The surface that this binder covered on the acyl-coenzyme A thioesterase PaaI was a stretch of beta strands and their adjoining loops, where hydrophobic side chains lay among polar and charged ones.

The target sequence: MSVGEKDKFAKHCGIELIEAGEGRAKAKMEIQPFHFNGVGIVQGGAIFTLADLTFAAASNSHDHVAVAINTNISFIKATKSGTLYAEAKEINPRGRVGSYSVTVTNDEEEVIAVFEGLAYRKF

The starting design, a helical minibinder of 93 residues: GEEEEEEFDELLDDEDDRLVANQILRLARAVAEALGQDPEKAEEGARKVFIVFARAEKNGDSDNEVYRQAKQALSNRFSDPALVELVFDIFFQ

Modelled complex:
Amino acid sequence: MSVGEKDKFAKHCGIELIEAGEGRAKAKMEIQPFHFNGVGIVQGGAIFTLADLTFAAASNSHDHVAVAINTNISFIKATKSGTLYAEAKEINPRGRVGSYSVTVTNDEEEVIAVFEGLAYRKF
Amino acid sequence: GEEEEEEFDELLDDEDDRLVANQILRLARAVAEALGQDPEKAEEGARKVFIVFARAEKNGDSDNEVYRQAKQALSNRFSDPALVELVFDIFFQ
């Protein structure tokens, strides 16, 4: 397991990888004041970093290396406190391009953001 | 051509494969538009690369062979090296 431990920016953000394997991953991030943007809500960039690390963990949870091609995020609900949770799911287990869905939720299981990632699988 | 579009369409029997293919084609068009290239040609190129990927999965081709086949497929179709590089780099940057 190397992805979450090697991502210095994610560590700075307080992101903790909970589990990864078989094309799935879960991570969390406790909201801190340094996450806030200029209007006092969590920066989209911090939410992106949580989702992106979770995607990277899921896509690299197999015996092959996967390198990101493209990511997209949609921010659904603003958030100011508590813990954010990300869960990544693999859409296609085979093929040279893997697609992953990451859902970011809060403590109430409300959707904060949805994220899609594409990765090239190296063999 | 028309035969490659049929081959590409046959690869889309599975819902997951269809989802991935659509994501790739949309990406190719968006990158082309941002770079002032023809989005229709970029989409066609992305389909060619996707076919290379599908064949490579069946054949067990190495990454080096996949890179070569993708570059060859794009260069055979398009004379503009900027377009070839654009589509190639979507996958192999």

The binder's second helix lay against target Ile91, Asn92, Val97 and Leu118, while its later helices reached target Arg96, Tyr120 and the end of the chain. Every complex here was modeled, so structures and binding outcomes alike are predictions rather than measurements. Each mutant was made from the running best, initially the starting design.

## Mutant 1

The bottom line on S62L and D63R was far poorer predicted binding. No reliable complex emerged. Binder Ser62, in a loop, had only grazed target Arg96, but Asp63 on helix 4 had formed a salt bridge with it and hydrogen bonds to target Tyr120 and the Phe123 backbone. Reversing that charge plausibly brought repulsion.

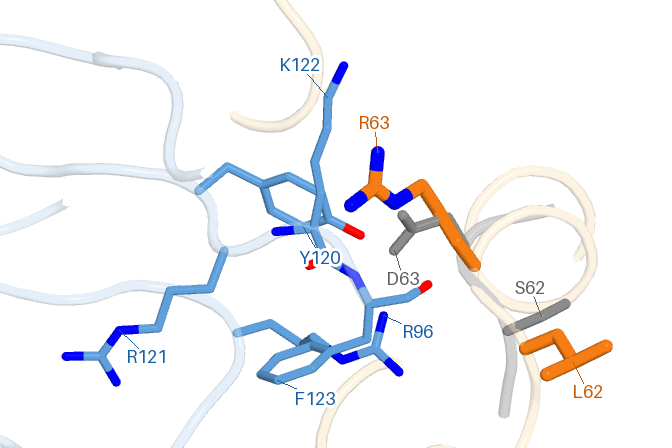
D63R and S62L are laid onto the earlier pose near target Arg96 and Tyr120, with old side chains gray, new ones orange and target residues blue. Only one of the repeated predictions is pictured each time, with dashes for its possible hydrogen bonds; the discussion ignores those that don't recur across predictions.

## Mutant 2

When E57D, N64E and V66A were modeled, the complex was greatly destabilized, leaving the binder's position uncertain. Binder Glu57 had brushed target Arg94 and Gly95, Val66 had brushed target Arg96 and Tyr120, and Asn64 had no regular partner. Such faint contacts did not explain the loss.

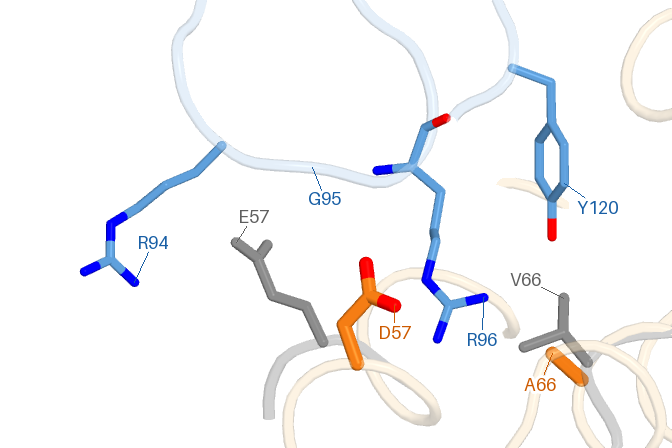
E57D and V66A are laid onto the earlier pose beside target Arg94, Arg96 and Tyr120.

## Mutant 3

The binder bearing Q23I, L27D and Q93Y was predicted to engage the target far less tightly than the running best. It found no convincing placement. Isoleucine could not supply binder Gln23's hydrogen bonds to target Ser99 and Glu116, and aspartate put a charge where Leu27 had rested on target Asn70. Binder Gln93 had only skimmed target Ala68 and Ile69.

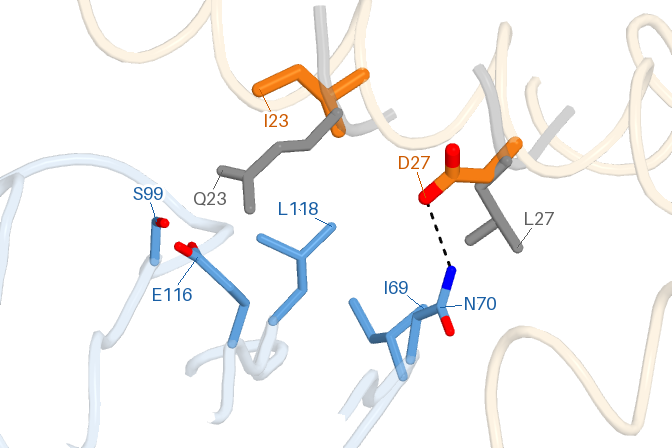
Q23I and L27D appear with target Asn70, Ser99 and Glu116.

## Mutant 4

For D16E and V66A, the computed verdict was a large loss. Binder Asp16, on helix 2, had leaned on target Ile91 and Asn92, and now no trustworthy pose remained. V66A had appeared in two such collapses, raising suspicion without isolating it.

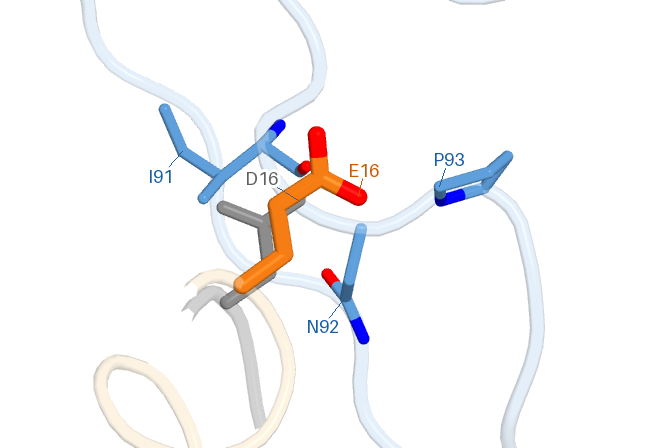
D16E is shown beside target Ile91 and Asn92.

## Mutant 5

Given L19F, Q23H and I24V, predicted binding dropped. All three sat on helix 2. Binder His23 kept a hydrogen bond to target Glu116 and contact with Leu118 but lost the bond to Ser99. Binder Phe19 and Val24 only grazed target Ile91 and Val97, respectively, where their predecessors had packed, suggesting a looser fit.

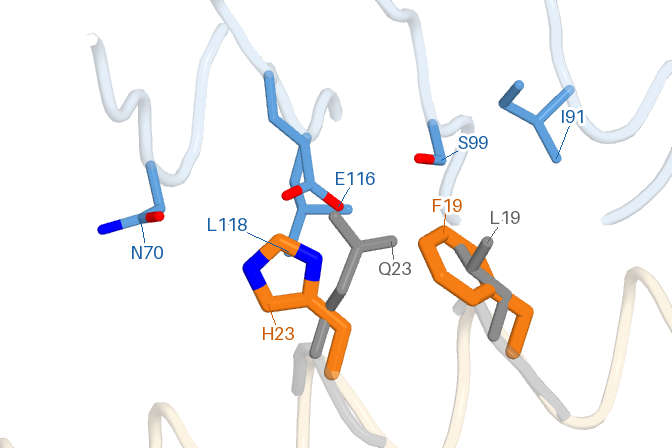
Q23H and L19F face target Ile91, Ser99 and Glu116.

## Mutant 6

V20H, I24V and A56Q came down to much poorer predicted binding, with no dependable pose. Binder Val20 and Ile24 had both covered target Val97, and Ala56 had lain just within reach of target Arg96. A larger, polar histidine and a shorter valine may have suited that hydrophobic spot badly.

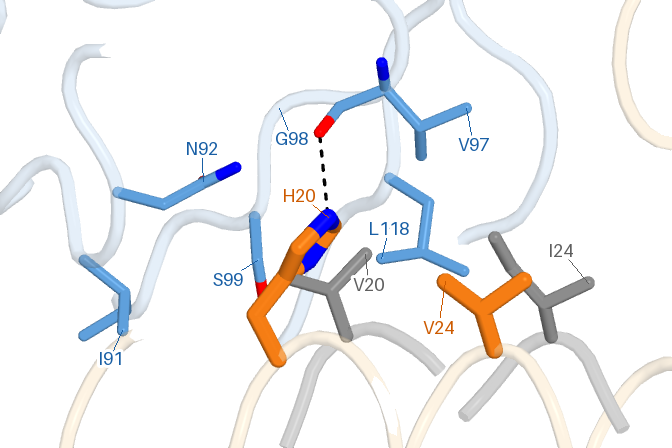
V20H and I24V appear near target Asn92 and Val97.

## Mutant 7

Modeling I24V with F92P gave a destabilized complex. Binder Val24 still met target Val97, and Pro92 kept target Tyr120 while adding Val67 and Ile69. Elsewhere, binder Phe91 gained contact with Tyr120, but Phe53 left target Val97, and hydrogen bonds from Gln23 to target Glu116 and from the Asp61 backbone to target Arg96 disappeared. Proline may have distorted helix 5 and shifted the binder.

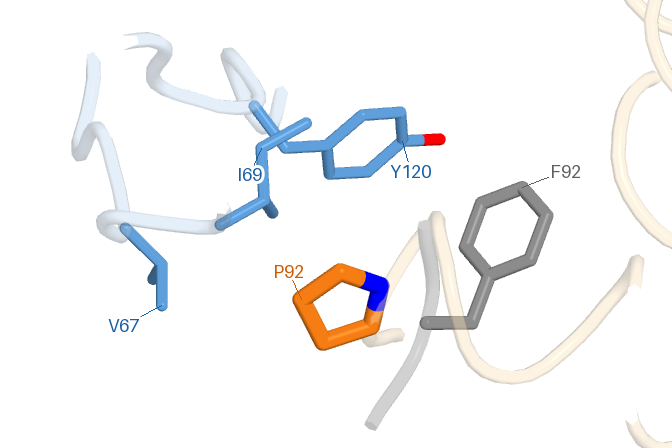
F92P is shown against target Val67, Ile69 and Tyr120.

## Mutant 8

With D16Y, V20Y and Q23H, the binder was expected to hold the target much less tightly than the running best. It could not be placed reliably. The original helix 2 residues had fitted against target Ile91, Asn92, Val97 and Leu118, and two bulky tyrosines may have crowded that seam.

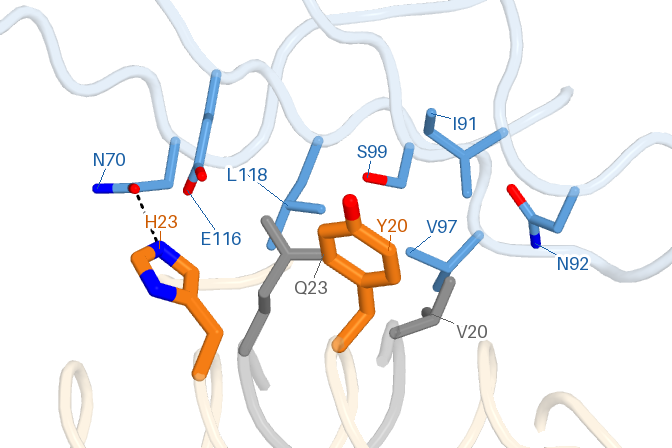
V20Y and Q23H appear with target Asn92, Val97 and Glu116.

## Mutant 9

The verdict on D16I, F53Y and E57Q was a heavy predicted loss, without a credible complex. Binder Phe53, on helix 3, had nestled among target Arg96, Val97 and Tyr120. An added hydroxyl might have been hard to accommodate there, though the other replacements also removed two negative charges near a basic target loop.

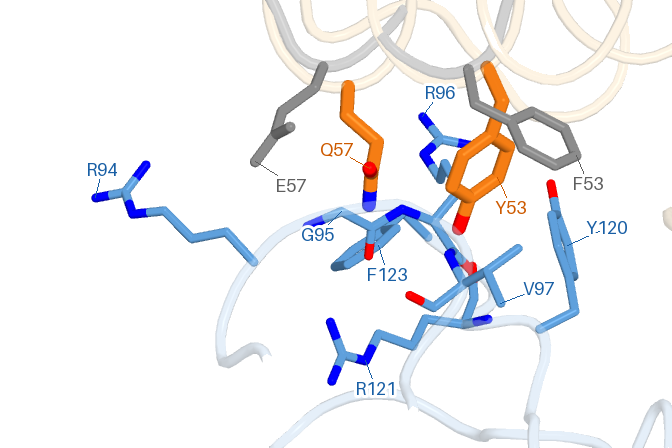
F53Y and E57Q are laid onto the earlier pose near target Arg94, Arg96 and Tyr120.

## Mutant 10

With F53L and E57R, modeled binding fell. Binder Leu53 kept target Arg96 but no longer reached Val97 or Tyr120. Binder Arg57 pressed against target Arg94, which glutamate had merely brushed. Either the reduced packing or the neighboring positive charges could have been responsible.

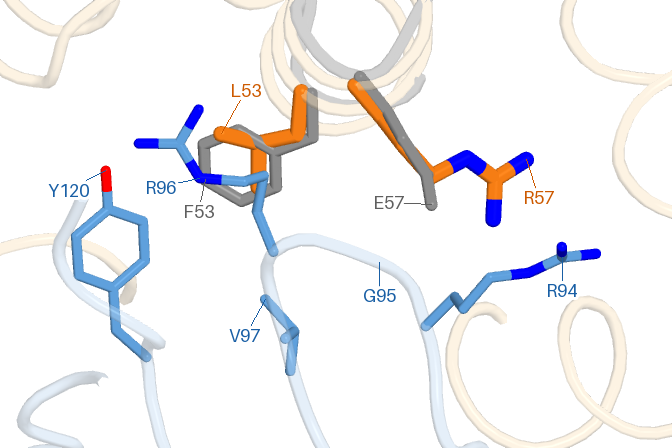
F53L and E57R sit beside target Arg94, Arg96 and Val97.

## Mutant 11

The upshot of R26S, E57Q and D63W was far weaker predicted binding, and no settled pose. Binder Arg26 had made no lasting contact and Glu57 very little. Suspicion therefore fell on position 63, where tryptophan could not reproduce aspartate's salt bridge to target Arg96.

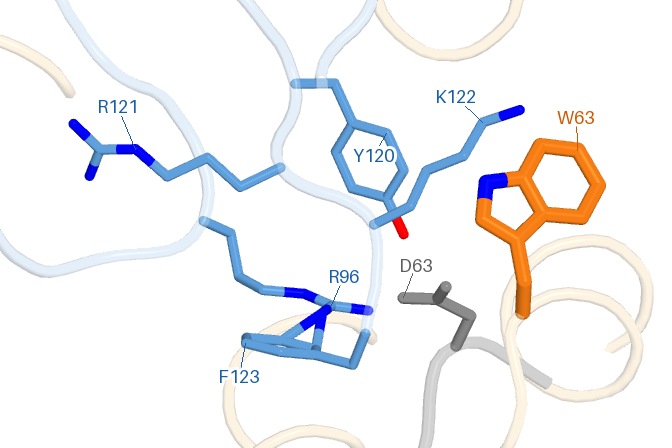
D63W appears among target Arg96, Tyr120 and Phe123.

## Mutant 12

When V20W and Q93Y were modeled, the complex was severely destabilized and its geometry became uncertain. Binder Val20 had fitted against target Asn92 and Val97, and histidine, tyrosine and now tryptophan there had all accompanied large losses. That suggested limited room, although none was tried alone, and terminal Q93Y had also figured in an earlier loss.

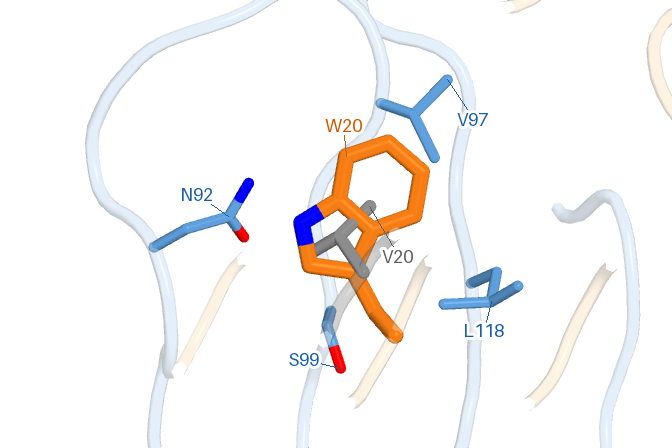
V20W is shown with target Asn92, Val97 and Leu118.

## Mutant 13

The binder carrying F53I and E57L was predicted to grip far less tightly than the running best. No clear binding arrangement survived. Isoleucine, branched near the backbone, may have fitted poorly against target Arg96 and Val97, while leucine removed an acid near target Arg94.

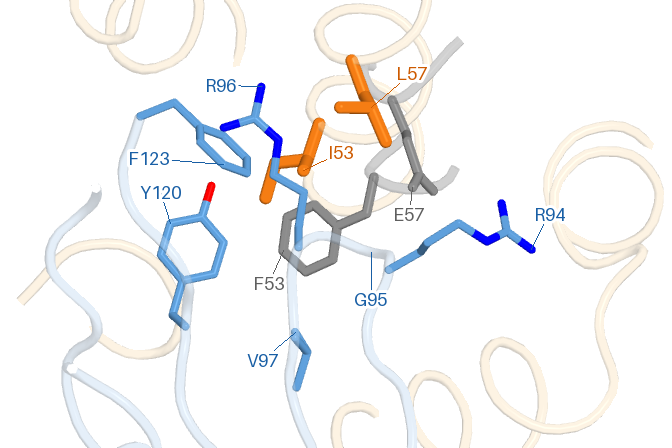
F53I and E57L lie near target Arg94, Arg96 and Val97.

## Mutant 14

For F53Q and F92I, the modeled verdict was a large loss. Both binder phenylalanines had rested against target Tyr120, and without them the binder had no well-defined position. Removing both rings probably took away too much hydrophobic cover.

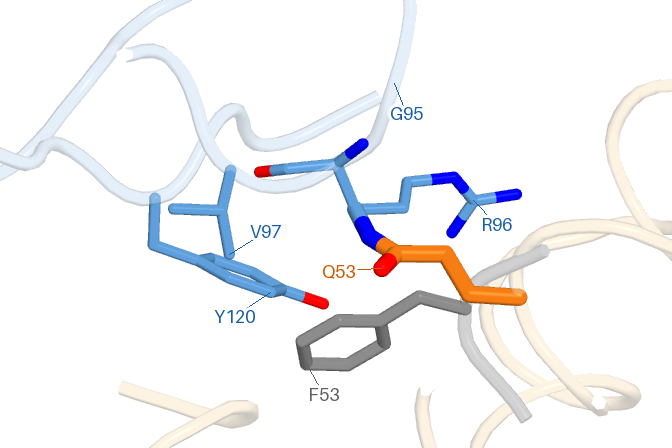
F53Q appears beside target Arg96, Val97 and Tyr120.

## Mutant 15

Given L19I, E57D and N64E, predicted binding rose, and all three were carried into a new running best. Binder Ile19 met target Ile91 as leucine had, Asp57 only grazed target Gly95, and Glu64 had no steady partner, so the contacts left the gain unexplained. Since E57D and N64E had also been in mutant 2, V66A now looked the likelier cause of that loss.

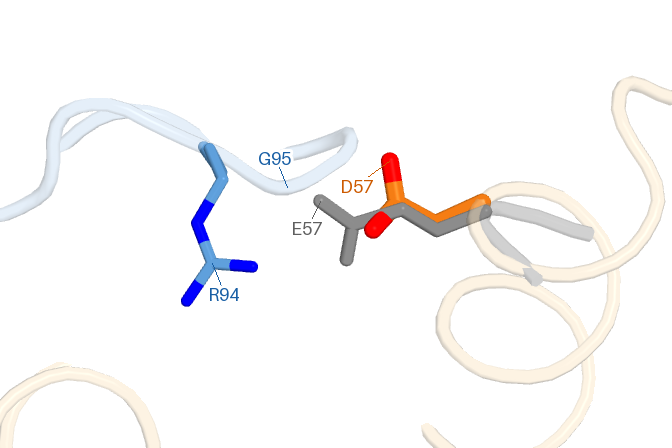
E57D is shown next to target Arg94 and Gly95.

## Mutant 16

The bottom line on D16E and F92P was much poorer computed binding. Binder Glu16 retained target Ile91 and Asn92, and Pro92 again touched target Val67, Ile69 and Tyr120, but binder Asp63 lost its hydrogen bond to Tyr120. Both proline mutants had thus lost hydrogen bonding elsewhere, consistent with a disturbance spreading from helix 5.

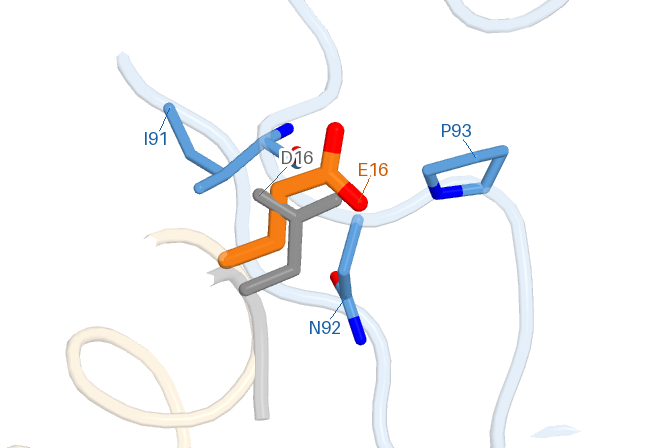
D16E appears with target Ile91, Asn92 and Pro93.

## Mutant 17

Once A56G and V66I were modeled, the complex was strongly destabilized. Binder Gly56 gave up alanine's light touch on target Arg96, Ile66 remained marginal beside target Arg96 and Tyr120, and Asp63 stopped packing against target Phe123. These changes seemed small for such a loss. Perhaps glycine loosened helix 3, or isoleucine disturbed the seating of helix 4.

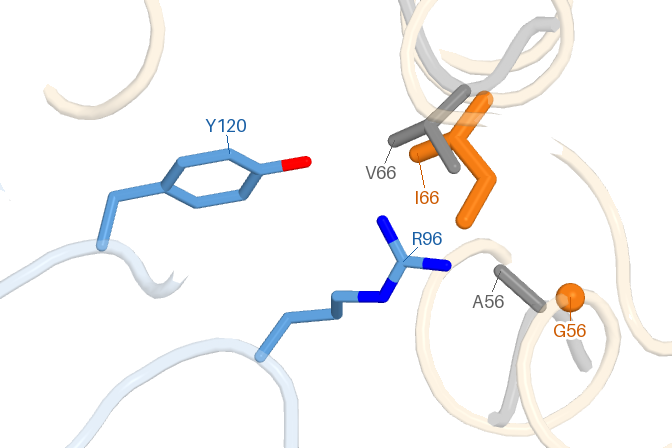
V66I and A56G are shown near target Arg96 and Tyr120.

## Mutant 18

The binder bearing F50Y and F53L was predicted to engage the target more tightly than the running best, and took its place. On helix 3, position 50 still made no steady target contact, and Leu53 kept only target Arg96. The backbone of binder Ala56 gained a hydrogen bond to that arginine, while Asp63 lost its salt bridge to it.

The smaller leucine may have let the arginine settle differently, but neither replacement could be credited alone. F53L had also been in mutant 10, which hinted that E57R was the liability there.

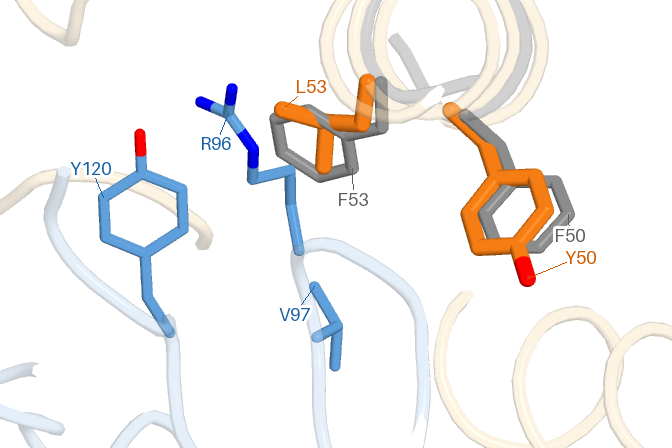
F53L and F50Y appear with target Arg96, Val97 and Tyr120.

## Mutant 19

On E6R, V49A and Y67E, the predicted verdict was a large loss. Binder positions 6 and 49 had no stable target contact before or after, whereas Tyr67 on helix 4 had packed against target Tyr120 and glutamate did not. Binder Asp63 regained its salt bridge to target Arg96 but lost a backbone-to-backbone hydrogen bond with Phe123. Losing the aromatic contact was a plausible cause.

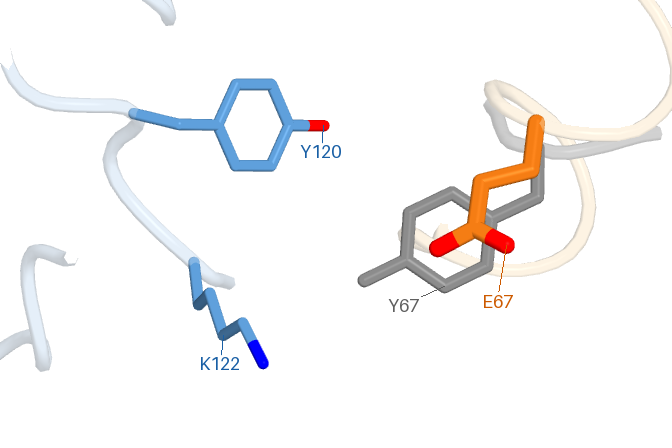
Y67E is shown beside target Tyr120 and Lys122.

## What the predictions favored

Mutant 18 was the overall best, carrying L19I, F50Y, F53L, E57D and N64E. Its predicted binding was far better than the starting design's, and its interface was modeled with confidence.

Its sequence: GEEEEEEFDELLDDEDDRIVANQILRLARAVAEALGQDPEKAEEGARKVYIVLARADKNGDSDEEVYRQAKQALSNRFSDPALVELVFDIFFQ

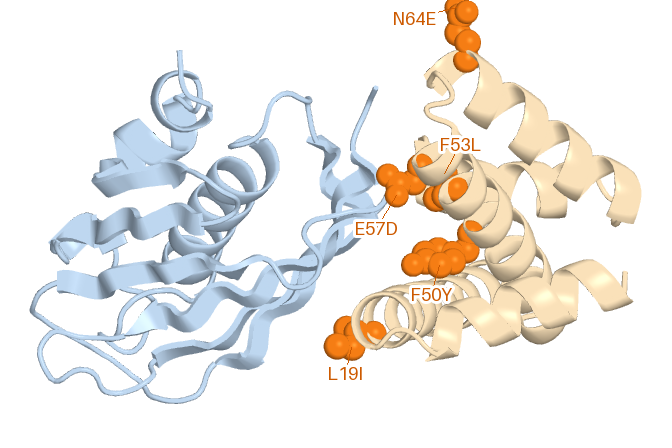
The whole final complex shows the target in pale blue, the binder in pale orange and the side chains changed from the start as orange spheres.

Along binder helix 2, the predictions favored aliphatic side chains: Ile19 on target Ile91, Val20 and Ile24 on target Val97, and Leu27 on target Asn70. Polar residues completed that face, with Asp16 against target Asn92 and Gln23 hydrogen bonding to target Ser99.

At the target's basic loop, they favored backbone hydrogen bonds and a nearby acid. Binder Ala56 and Asp61 held target Arg96 through their backbones, with Leu53 packed alongside. Binder Asp57 formed a salt bridge with target Arg94 in the final model, though not when first introduced.

Around target Tyr120, they favored aromatic rings at binder positions 67 and 92, with Asp63 hydrogen bonding to that tyrosine and the target's Phe123 backbone. Its salt bridge appeared dispensable. Nearby, binder Gln93 bonded to the backbone of target Ala68.

The predictions disfavored binders with bulk at position 20, a shorter side chain at 24, arginine or tryptophan at 63, proline at 92, no acid at 57, or replacements of Ala56, Val66 or Tyr67. Because every mutant combined replacements, each of these preferences remained an inference.